# Substitutions in a minibinder against a GreA/GreB C-terminal domain-containing protein

The target was a transcription elongation factor GreA/GreB C-terminal domain-containing protein from Bacteroidota.

Target sequence: MKPIITRTDYDTLRNTIMFLPPMQKTKEVQLLFEELQSGDLISDSEIKPDVIRLNSYFEVEDEKTKKVLGYTITLPNDANLQEKKISVLSPLGIALIGFSEGMLVDCALPAGNKKLKILKVEN

Starting binder sequence: SRLEREKRELEAKLREILREYFRARRRGELTPELAERAADVLDELSLFFGGGMEVYEEVEREVQ

This is the structural model for those sequences.
């Protein structure tokens, strides 16, 4: 499933990734950039409110444990775990950006693959 | 930076719980509760920063 990304967010993310220090251009970040380049670009006015985009608050459920996680997805410079703000370039952010309420996404983790159901998106 | 500080704090937390995890495992004293706590911290680092597996392997070699 390809992510749905606004032109504004695509331009912002491309610039953010292009100027990352080499140590921060992980395999996951490179895969995100490739996914964004293949994804569907839409206008800011056309994106549906249930799509996770920059600055969305979201809630996801781990389908195995039923634990619910809630965060706001942000640019790296705005990330702050105490404020529940995660970087879009984090593995969790990469897995979720551009996907919608009701979708089930995979997030590969060392302890095992997590299946996360997107419960809620607030834009 | 704040983000780098948060990463270092979480890595230190992970190292501490993993040492407890591997020592308990080697002694045959590993409980499901300790394993879950270790997995939760490992997942937390990995979800937000990546690199959790590298820390896991480092501590595993350390405790051997």
């Amino acid at each position: 499933m390809k992510p749905i990304i606004t032109r504004t967010d695509y331009d912002t993310l491309r610039n953010t990734i292009m100027f990352l220090p080499p140590m921060q251009k992980t395999k996951e970040v490179q895969l995100l950039f490739e996914e964004l380049q293949s994804g569907d670009l839409i206008s800011d006015s056309e994106i549906k409110p249930d799509v996770i985009r920059l600055n969305s608050y979201f809630e996801v459920e781990d389908e195995k444990t039923k634990k619910v996680l809630g965060y706001t997805i942000t640019l790296p410079n705005d990330a702050n775990l105490q404020e529940k703000k995660i970087s879009v370039l984090s593995p969790l952010g990469i897995a979720l950006i551009g996907f919608s309420e009701g979708m089930l996404v995979d997030c590969a983790l060392p302890a095992g693959n997590k299946k996360l159901k997107i419960l809620k998106v607030e834009n | 930076s704040r983000l780098e500080r948060e990463k270092r704090e979480l890595e230190a937390k992970l190292r501490e719980i993993l040492r407890e995890y591997f020592r308990a495992r080697r002694r045959g004293e590993l409980t499901p509760e300790l394993a879950e706590r270790a997995a939760d911290v490992l997942d937390e680092l990995s979800l937000f920063f990546g690199g959790g597996m590298e820390v896991y392997e480092e501590v595993e070699r350390e405790v051997q």

All structures and outcomes reported here were computed, and remain plausible predictions without experimental verification.

1. The first round changed binder leucines 42 and 47, both in helix 2, to arginine. Their contacts were unknown, as the starting design could not be placed reliably on the target. The variant was predicted to bind worse. It too lacked a dependable pose, leaving no structural explanation, and the starting design remained the running best.

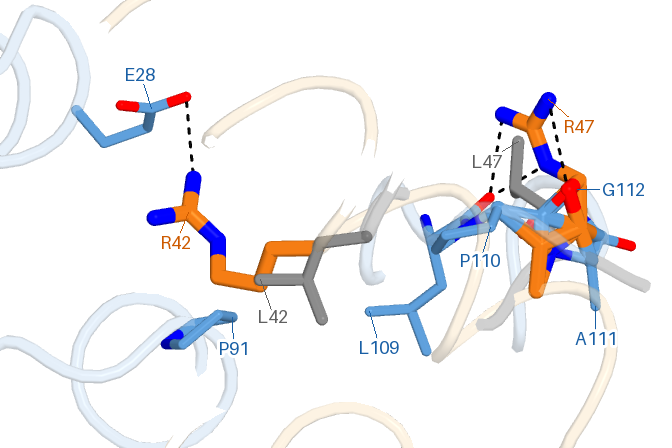
Leucines 42 and 47 to arginine near target Glu28, Pro91 and Leu109, with the old binder overlaid on the new pose (old side chains gray, new ones orange, target residues blue). Throughout, dashed lines are the polar contacts of just the one model drawn; the description keeps to bonds found in a majority of the models.

2. Serine 46 to alanine and phenylalanine 48 to leucine altered two more helix 2 residues with no established contacts. Predicted affinity increased, and this design became the running best. The binder now had a defined pose, with Ala46 against target Leu109 and Leu48 against target Tyr71 and Leu81. Alanine favors helices and leucine is less bulky than phenylalanine, so either may have helped the helix settle onto this nonpolar surface.

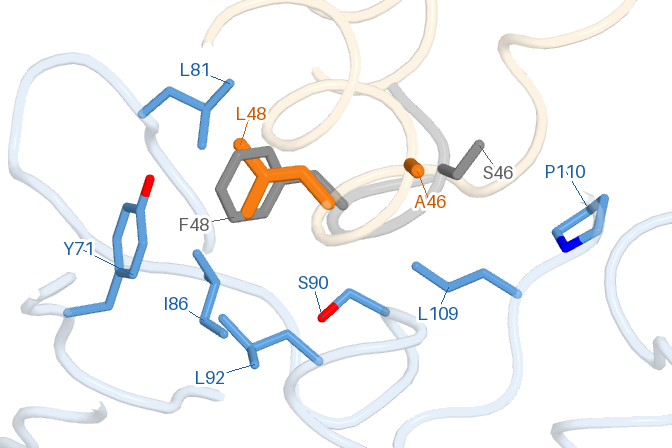
Serine 46 to alanine and phenylalanine 48 to leucine, with target Tyr71, Leu81 and Leu109.

3. Glutamate 36 to threonine was paired with leucine 47 to lysine. Glu36 had formed a salt bridge with target Lys67, while Leu47 had packed against target Leu92, Leu109 and Lys114 and shared a backbone hydrogen bond with Leu92. The variant underperformed badly in silico and could not be positioned reliably. Losing the salt bridge and placing a positive charge among nonpolar groups beside Lys114 were both plausible causes.

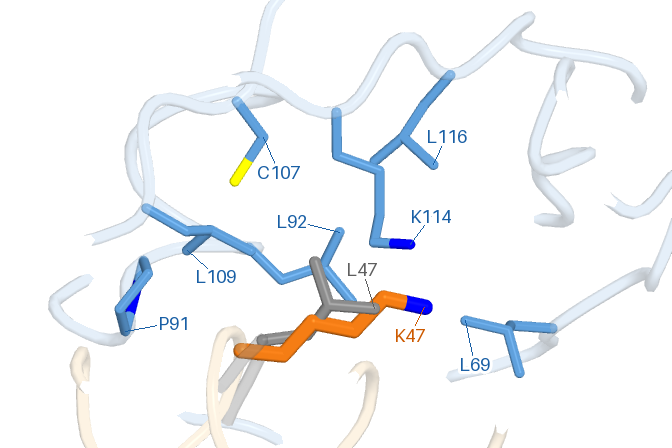
Leucine 47 to lysine, overlaid on the earlier design's pose, with target Leu92, Leu109 and Lys114.

4. This round combined alanine 46 to serine with leucine 47 to phenylalanine, at two positions that both contacted target Leu109. The pair was expected to reduce affinity. Ser46 still met Leu109, and Phe47 kept the leucine's contacts while also reaching target Leu69, Cys107 and Leu116, but binder Asp43 no longer packed on target Lys114. The ring may have crowded its surroundings, or the polar serine may have suited Leu109 less well.

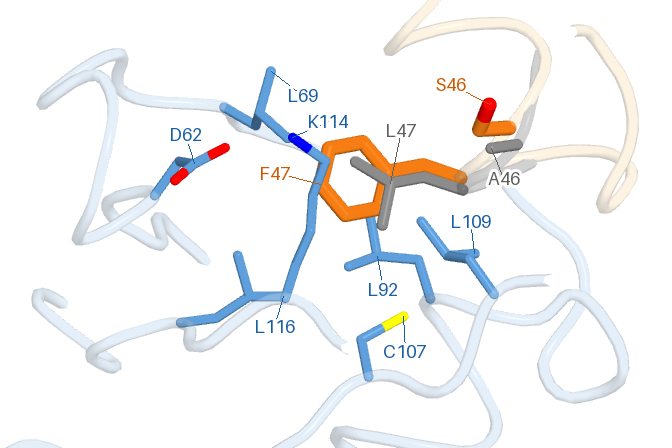
Alanine 46 to serine and leucine 47 to phenylalanine, with target Leu69, Leu92, Cys107 and Leu109.

5. Aspartate 40 to alanine and phenylalanine 49 to leucine replaced helix 2 residues that had, respectively, grazed target Lys67 and rested on target Leu81. Predicted affinity was essentially unchanged, and neither substitution was kept. Ala40 made no lasting contact, Leu49 still met Leu81, and binder Leu47 exchanged target Lys114 for Cys107. Neither the acid nor the ring appeared essential in this design.

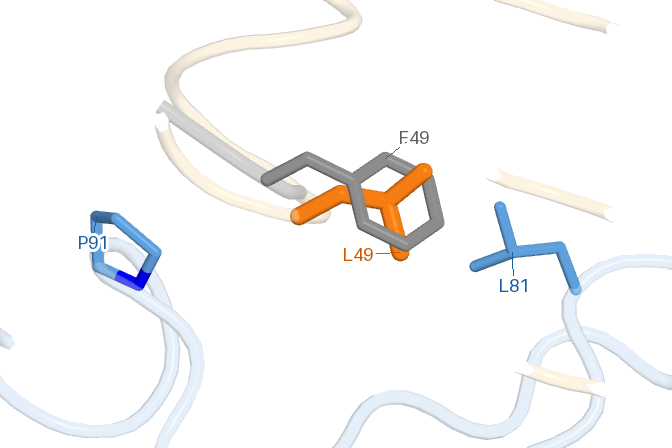
Phenylalanine 49 to leucine, with target Leu81 and Pro91.

6. Leucine 47 to methionine, at the contact with target Leu92 and Leu109, accompanied glycine 50 to lysine, in a loop that brushed target Pro91. The result was expected to be a weaker binder, and its pose was uncertain. Flexible methionine may have fitted less snugly than leucine, or the loop may have needed the backbone freedom of glycine.

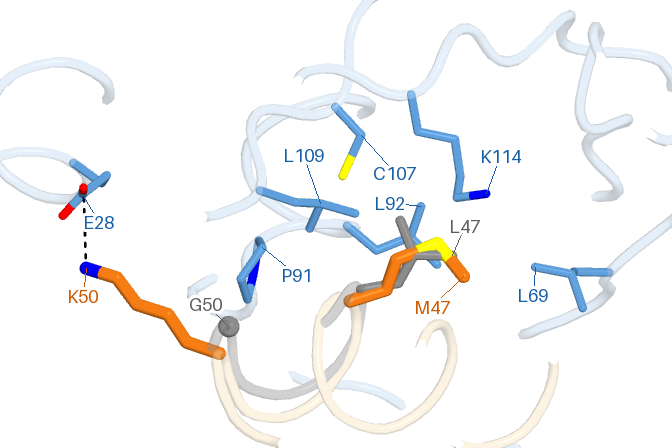
Leucine 47 to methionine and glycine 50 to lysine, with target Pro91, Leu92 and Leu109.

7. Glutamate 6 to leucine was tested with glycine 51 to phenylalanine. Glu6, in helix 1, had packed on target Leu81 and hydrogen-bonded to its backbone; Gly51, in the loop, lay at the edge of target Pro110. This design was predicted to bind much worse, with no trustworthy pose. A leucine side chain cannot form that hydrogen bond, and a large ring may also have disturbed the loop.

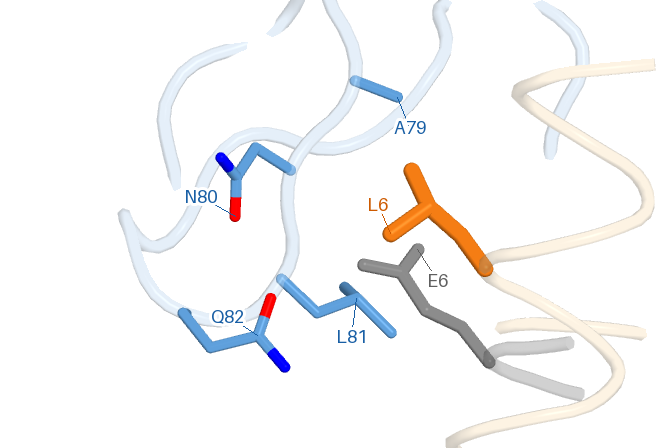
Glutamate 6 to leucine, with target Asn80 and Leu81.

8. Leucine 48 to arginine and phenylalanine 49 to isoleucine changed neighbors that both lay against target Leu81, with Leu48 also touching Tyr71. Predicted affinity fell sharply, and the binder's placement became unclear. Since position 49 had tolerated leucine in round 5, a charge in the nonpolar site at 48 was the likelier cause, although isoleucine could have contributed.

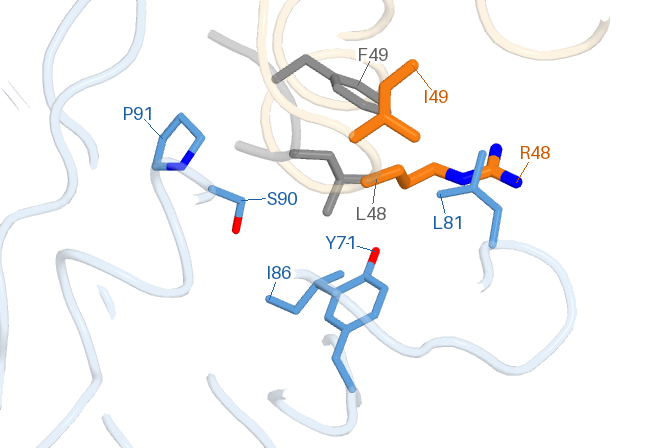
Leucine 48 to arginine and phenylalanine 49 to isoleucine, with target Tyr71, Leu81 and Ile86.

9. Three substitutions came together: glutamate 6 to aspartate, glutamate 44 to tryptophan and alanine 46 to glycine. The old residues had bonded to target Leu81, skimmed Tyr71 and packed on Leu109, respectively. The variant underperformed the running best in silico. Asp6 preserved the Leu81 contacts, Trp44 met target Leu69 and binder Leu47 reached Cys107, but Gly46 made only faint contact with Pro91 and Leu109. Glycine's missing methyl group and poor helix propensity may have outweighed the added packing.

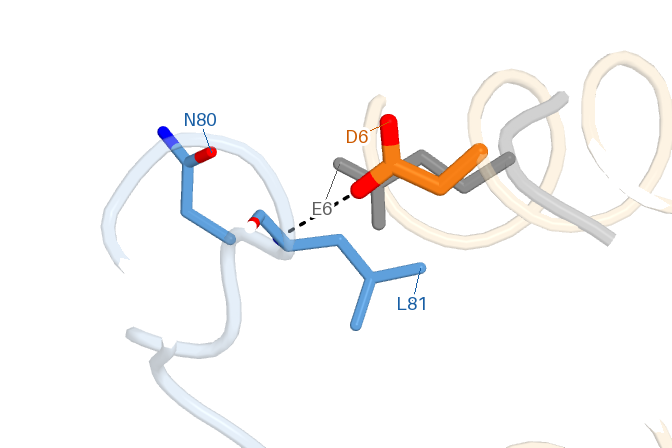
Glutamate 6 to aspartate, with target Asn80 and Leu81.

10. Leucine 3 to valine shortened a helix 1 side chain resting on target Ala79, while aspartate 40 to arginine reversed a charge near target Lys67. Together they were expected to reduce affinity, and no reliable pose emerged. Valine may have fallen short of Ala79, or Lys67 may have repelled the arginine.

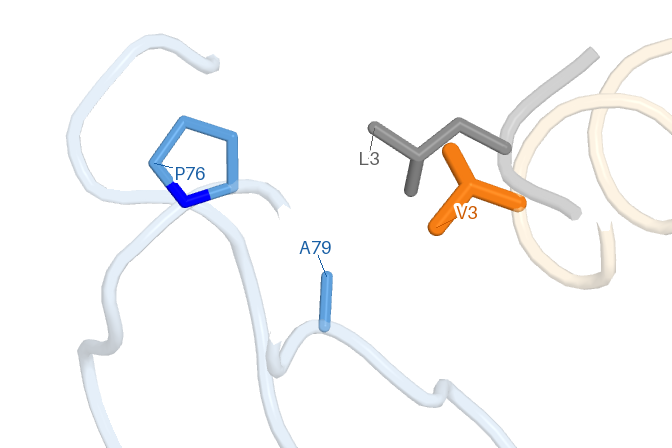
Leucine 3 to valine, with target Pro76 and Ala79.

11. Glutamate 6 to aspartate, at the hydrogen bond to target Leu81, was now paired with isoleucine 17 to valine, at a helix 1 position without persistent target contact. This design was predicted to bind far better and became the running best. Asp6 retained the bond and the packing, Val17 stayed clear of the target, and binder Phe49 left Leu81. The contacts did not explain the gain; a shorter, less mobile acid or altered packing within the binder might have been responsible.

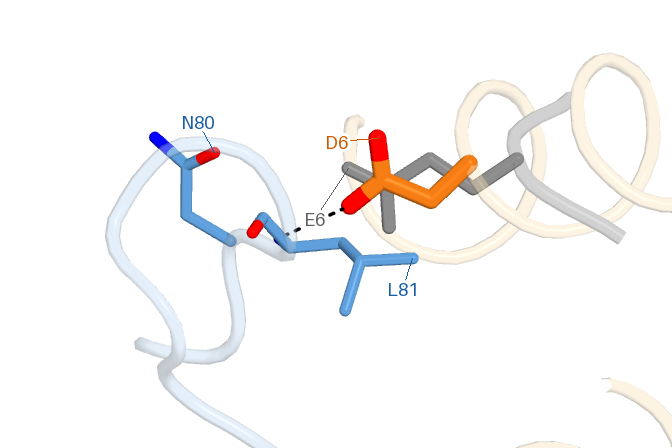
Glutamate 6 to aspartate, beside target Asn80 and Leu81.

12. Arginine 5 to leucine, which replaced a residue with no regular target partner, was combined with aspartate 6 to proline at the Leu81 hydrogen bond. A much weaker binder was expected. Leu5 also found no partner, and Pro6 scarcely reached target Leu81. Binder Phe49 regained Leu81, but Leu48 lost a contact the running best made with target Ile86. Proline removed the hydrogen bond and probably strained helix 1.

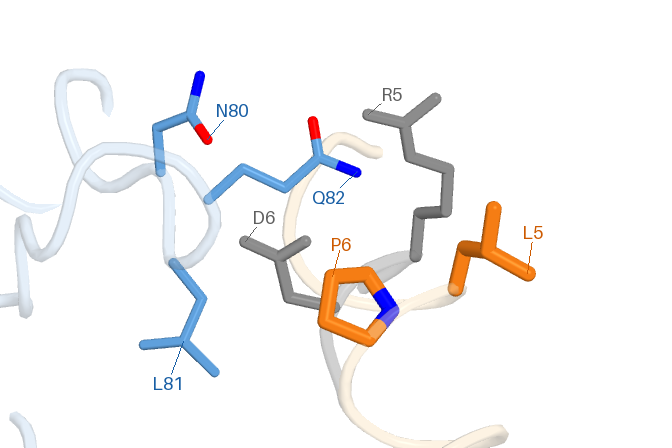
Arginine 5 to leucine and aspartate 6 to proline, with target Asn80, Leu81 and Gln82.

13. This round introduced glutamate 36 to threonine, leucine 47 to alanine and phenylalanine 49 to tyrosine. Glu36 had paired with target Lys67, Leu47 had packed on Leu92, Leu109 and Lys114, and Phe49 had lightly touched Pro91. Predicted affinity decreased steeply, and the pose was unresolved. Alanine probably left the leucine's site underfilled, although, as in round 3, the salt bridge was removed at the same time.

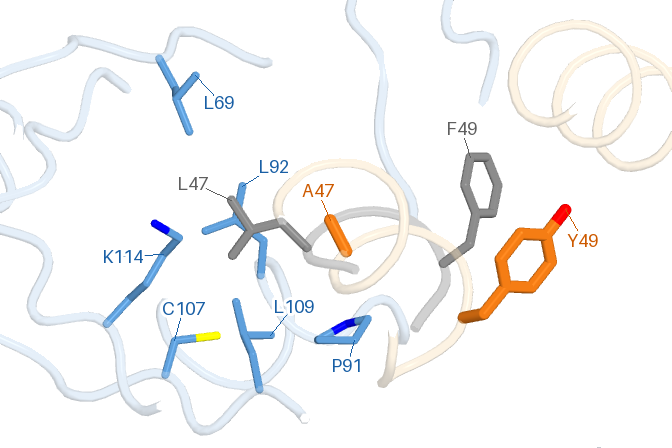
Leucine 47 to alanine and phenylalanine 49 to tyrosine, overlaid on the earlier design's pose, with target Pro91, Leu92 and Leu109.

14. Arginine 2 to glutamine was made alongside threonine 31 to serine, in a loop, and leucine 45 to valine, in helix 2. Only Arg2, in helix 1, had consistently engaged the target, packing on Asn80 and hydrogen-bonding to the Asn77 backbone. The variant outperformed the running best in silico and replaced it. Gln2 kept the packing but lost the bond, and the other two remained off the interface, so the contacts offered no clear reason for the improvement.

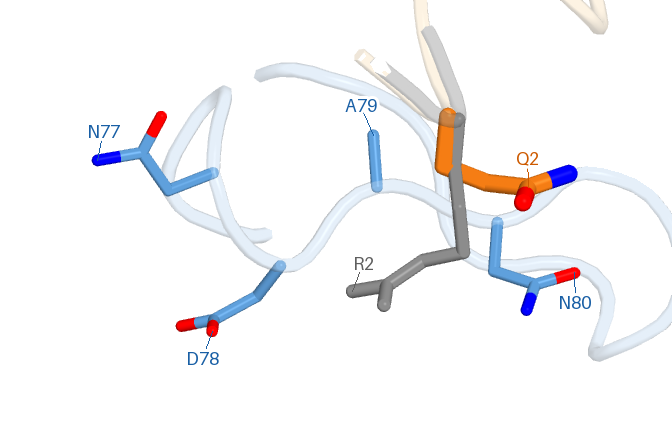
Arginine 2 to glutamine, with target Asn77 and Asn80.

15. Alanine 46 to methionine and leucine 47 to isoleucine altered the pair lying against target Leu109. The design was predicted to bind worse. Ile47 reproduced the leucine's contacts, but Met46 only brushed target Pro91 and Leu109, and binder Asp43 lost its packing on target Lys114. Methionine may have been too long to fit where alanine did, or isoleucine's branching may have shifted the helix.

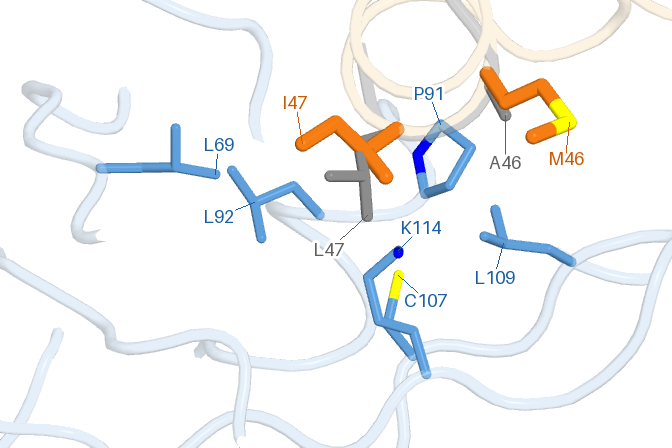
Alanine 46 to methionine and leucine 47 to isoleucine, with target Pro91, Leu92 and Leu109.

16. Aspartate 6 to glutamate, valine 45 to phenylalanine and alanine 46 to serine changed the partners of target Leu81 and Leu109, plus a non-contacting residue at 45. They were expected to reduce affinity greatly. Glu6 bonded to the backbones of target Leu81 and Gln82, and binder Met53 met Pro110, but Phe45 stayed off the target and Ser46 hardly touched Pro91 and Leu109. Packing was lost between Gln2 and target Asn80, Asp40 and Lys67, and Leu48 and Ile86, suggesting that the whole binder had shifted.

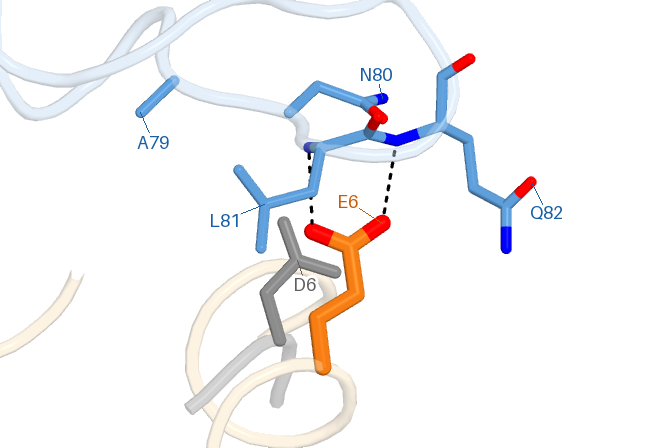
Aspartate 6 to glutamate, with target Asn80, Leu81 and Gln82.

17. Leucine 3 to isoleucine, aspartate 6 to glutamine and leucine 48 to tyrosine replaced residues that had contacted target Ala79, Leu81, and the Tyr71, Leu81 and Ile86 cluster, respectively. Predicted affinity dropped markedly. Those contacts survived, with added hydrogen bonds from Gln6 to target Asn80 and from Tyr48 to Tyr71, and binder Met53 reached Pro110. However, Gln2 left Asn80, and both Glu36 and Asp40 lost their hold on target Lys67. The larger side chains at 6 and 48 may have displaced the helices.

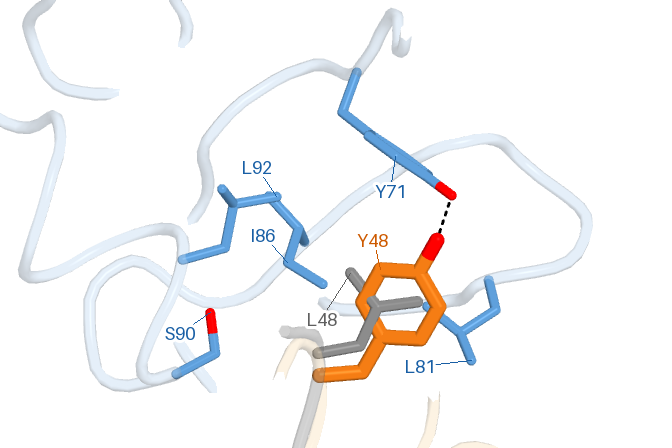
Leucine 48 to tyrosine, with target Tyr71, Leu81 and Ile86.

The best design overall came from round 14 and retained the substitutions of rounds 2 and 11. It had a well-defined modelled interface and was predicted to bind far better than the starting design.

Final binder sequence: SQLERDKRELEAKLREVLREYFRARRRGELSPELAERAADVLDEVALLFGGGMEVYEEVEREVQ

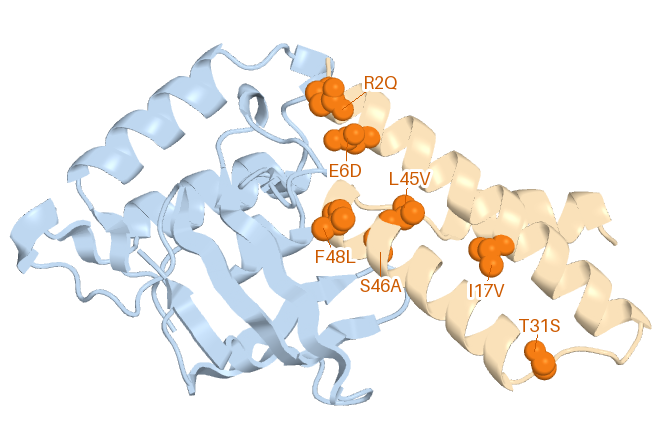
The final complex, with the target in pale blue, the binder in pale orange and side chains that differ from the start as orange spheres.

For this target, the predictions favor a compact nonpolar patch on binder helix 2: alanine at 46 against target Leu109, leucine at 47 against Leu92, Leu109 and Lys114, with a backbone hydrogen bond to Leu92, and leucine at 48 against Tyr71, Leu81 and Ile86. On helix 1, they favor aspartate at 6 to bond with the Leu81 backbone, supported by leucine at 3 on Ala79 and glutamine at 2 on Asn80. Binder acids complete the modelled interface, with Glu36 and Asp40 pairing with target Lys67, and Asp43 with Lys114 despite the nearby like charge of Asp62. Asp40 appeared dispensable in an earlier design, and Asp43 was never varied.

The predictions disfavor positive charges or aromatic rings at 47 and 48, departures from alanine at 46 or leucine at 47, loss of the acid at 6, and large residues in place of glycines 50 and 51. Because every round combined substitutions, each preference is an inference. Extra contacts repeatedly failed to raise predicted affinity, and the favored designs kept both helices engaged through side chains of modest size.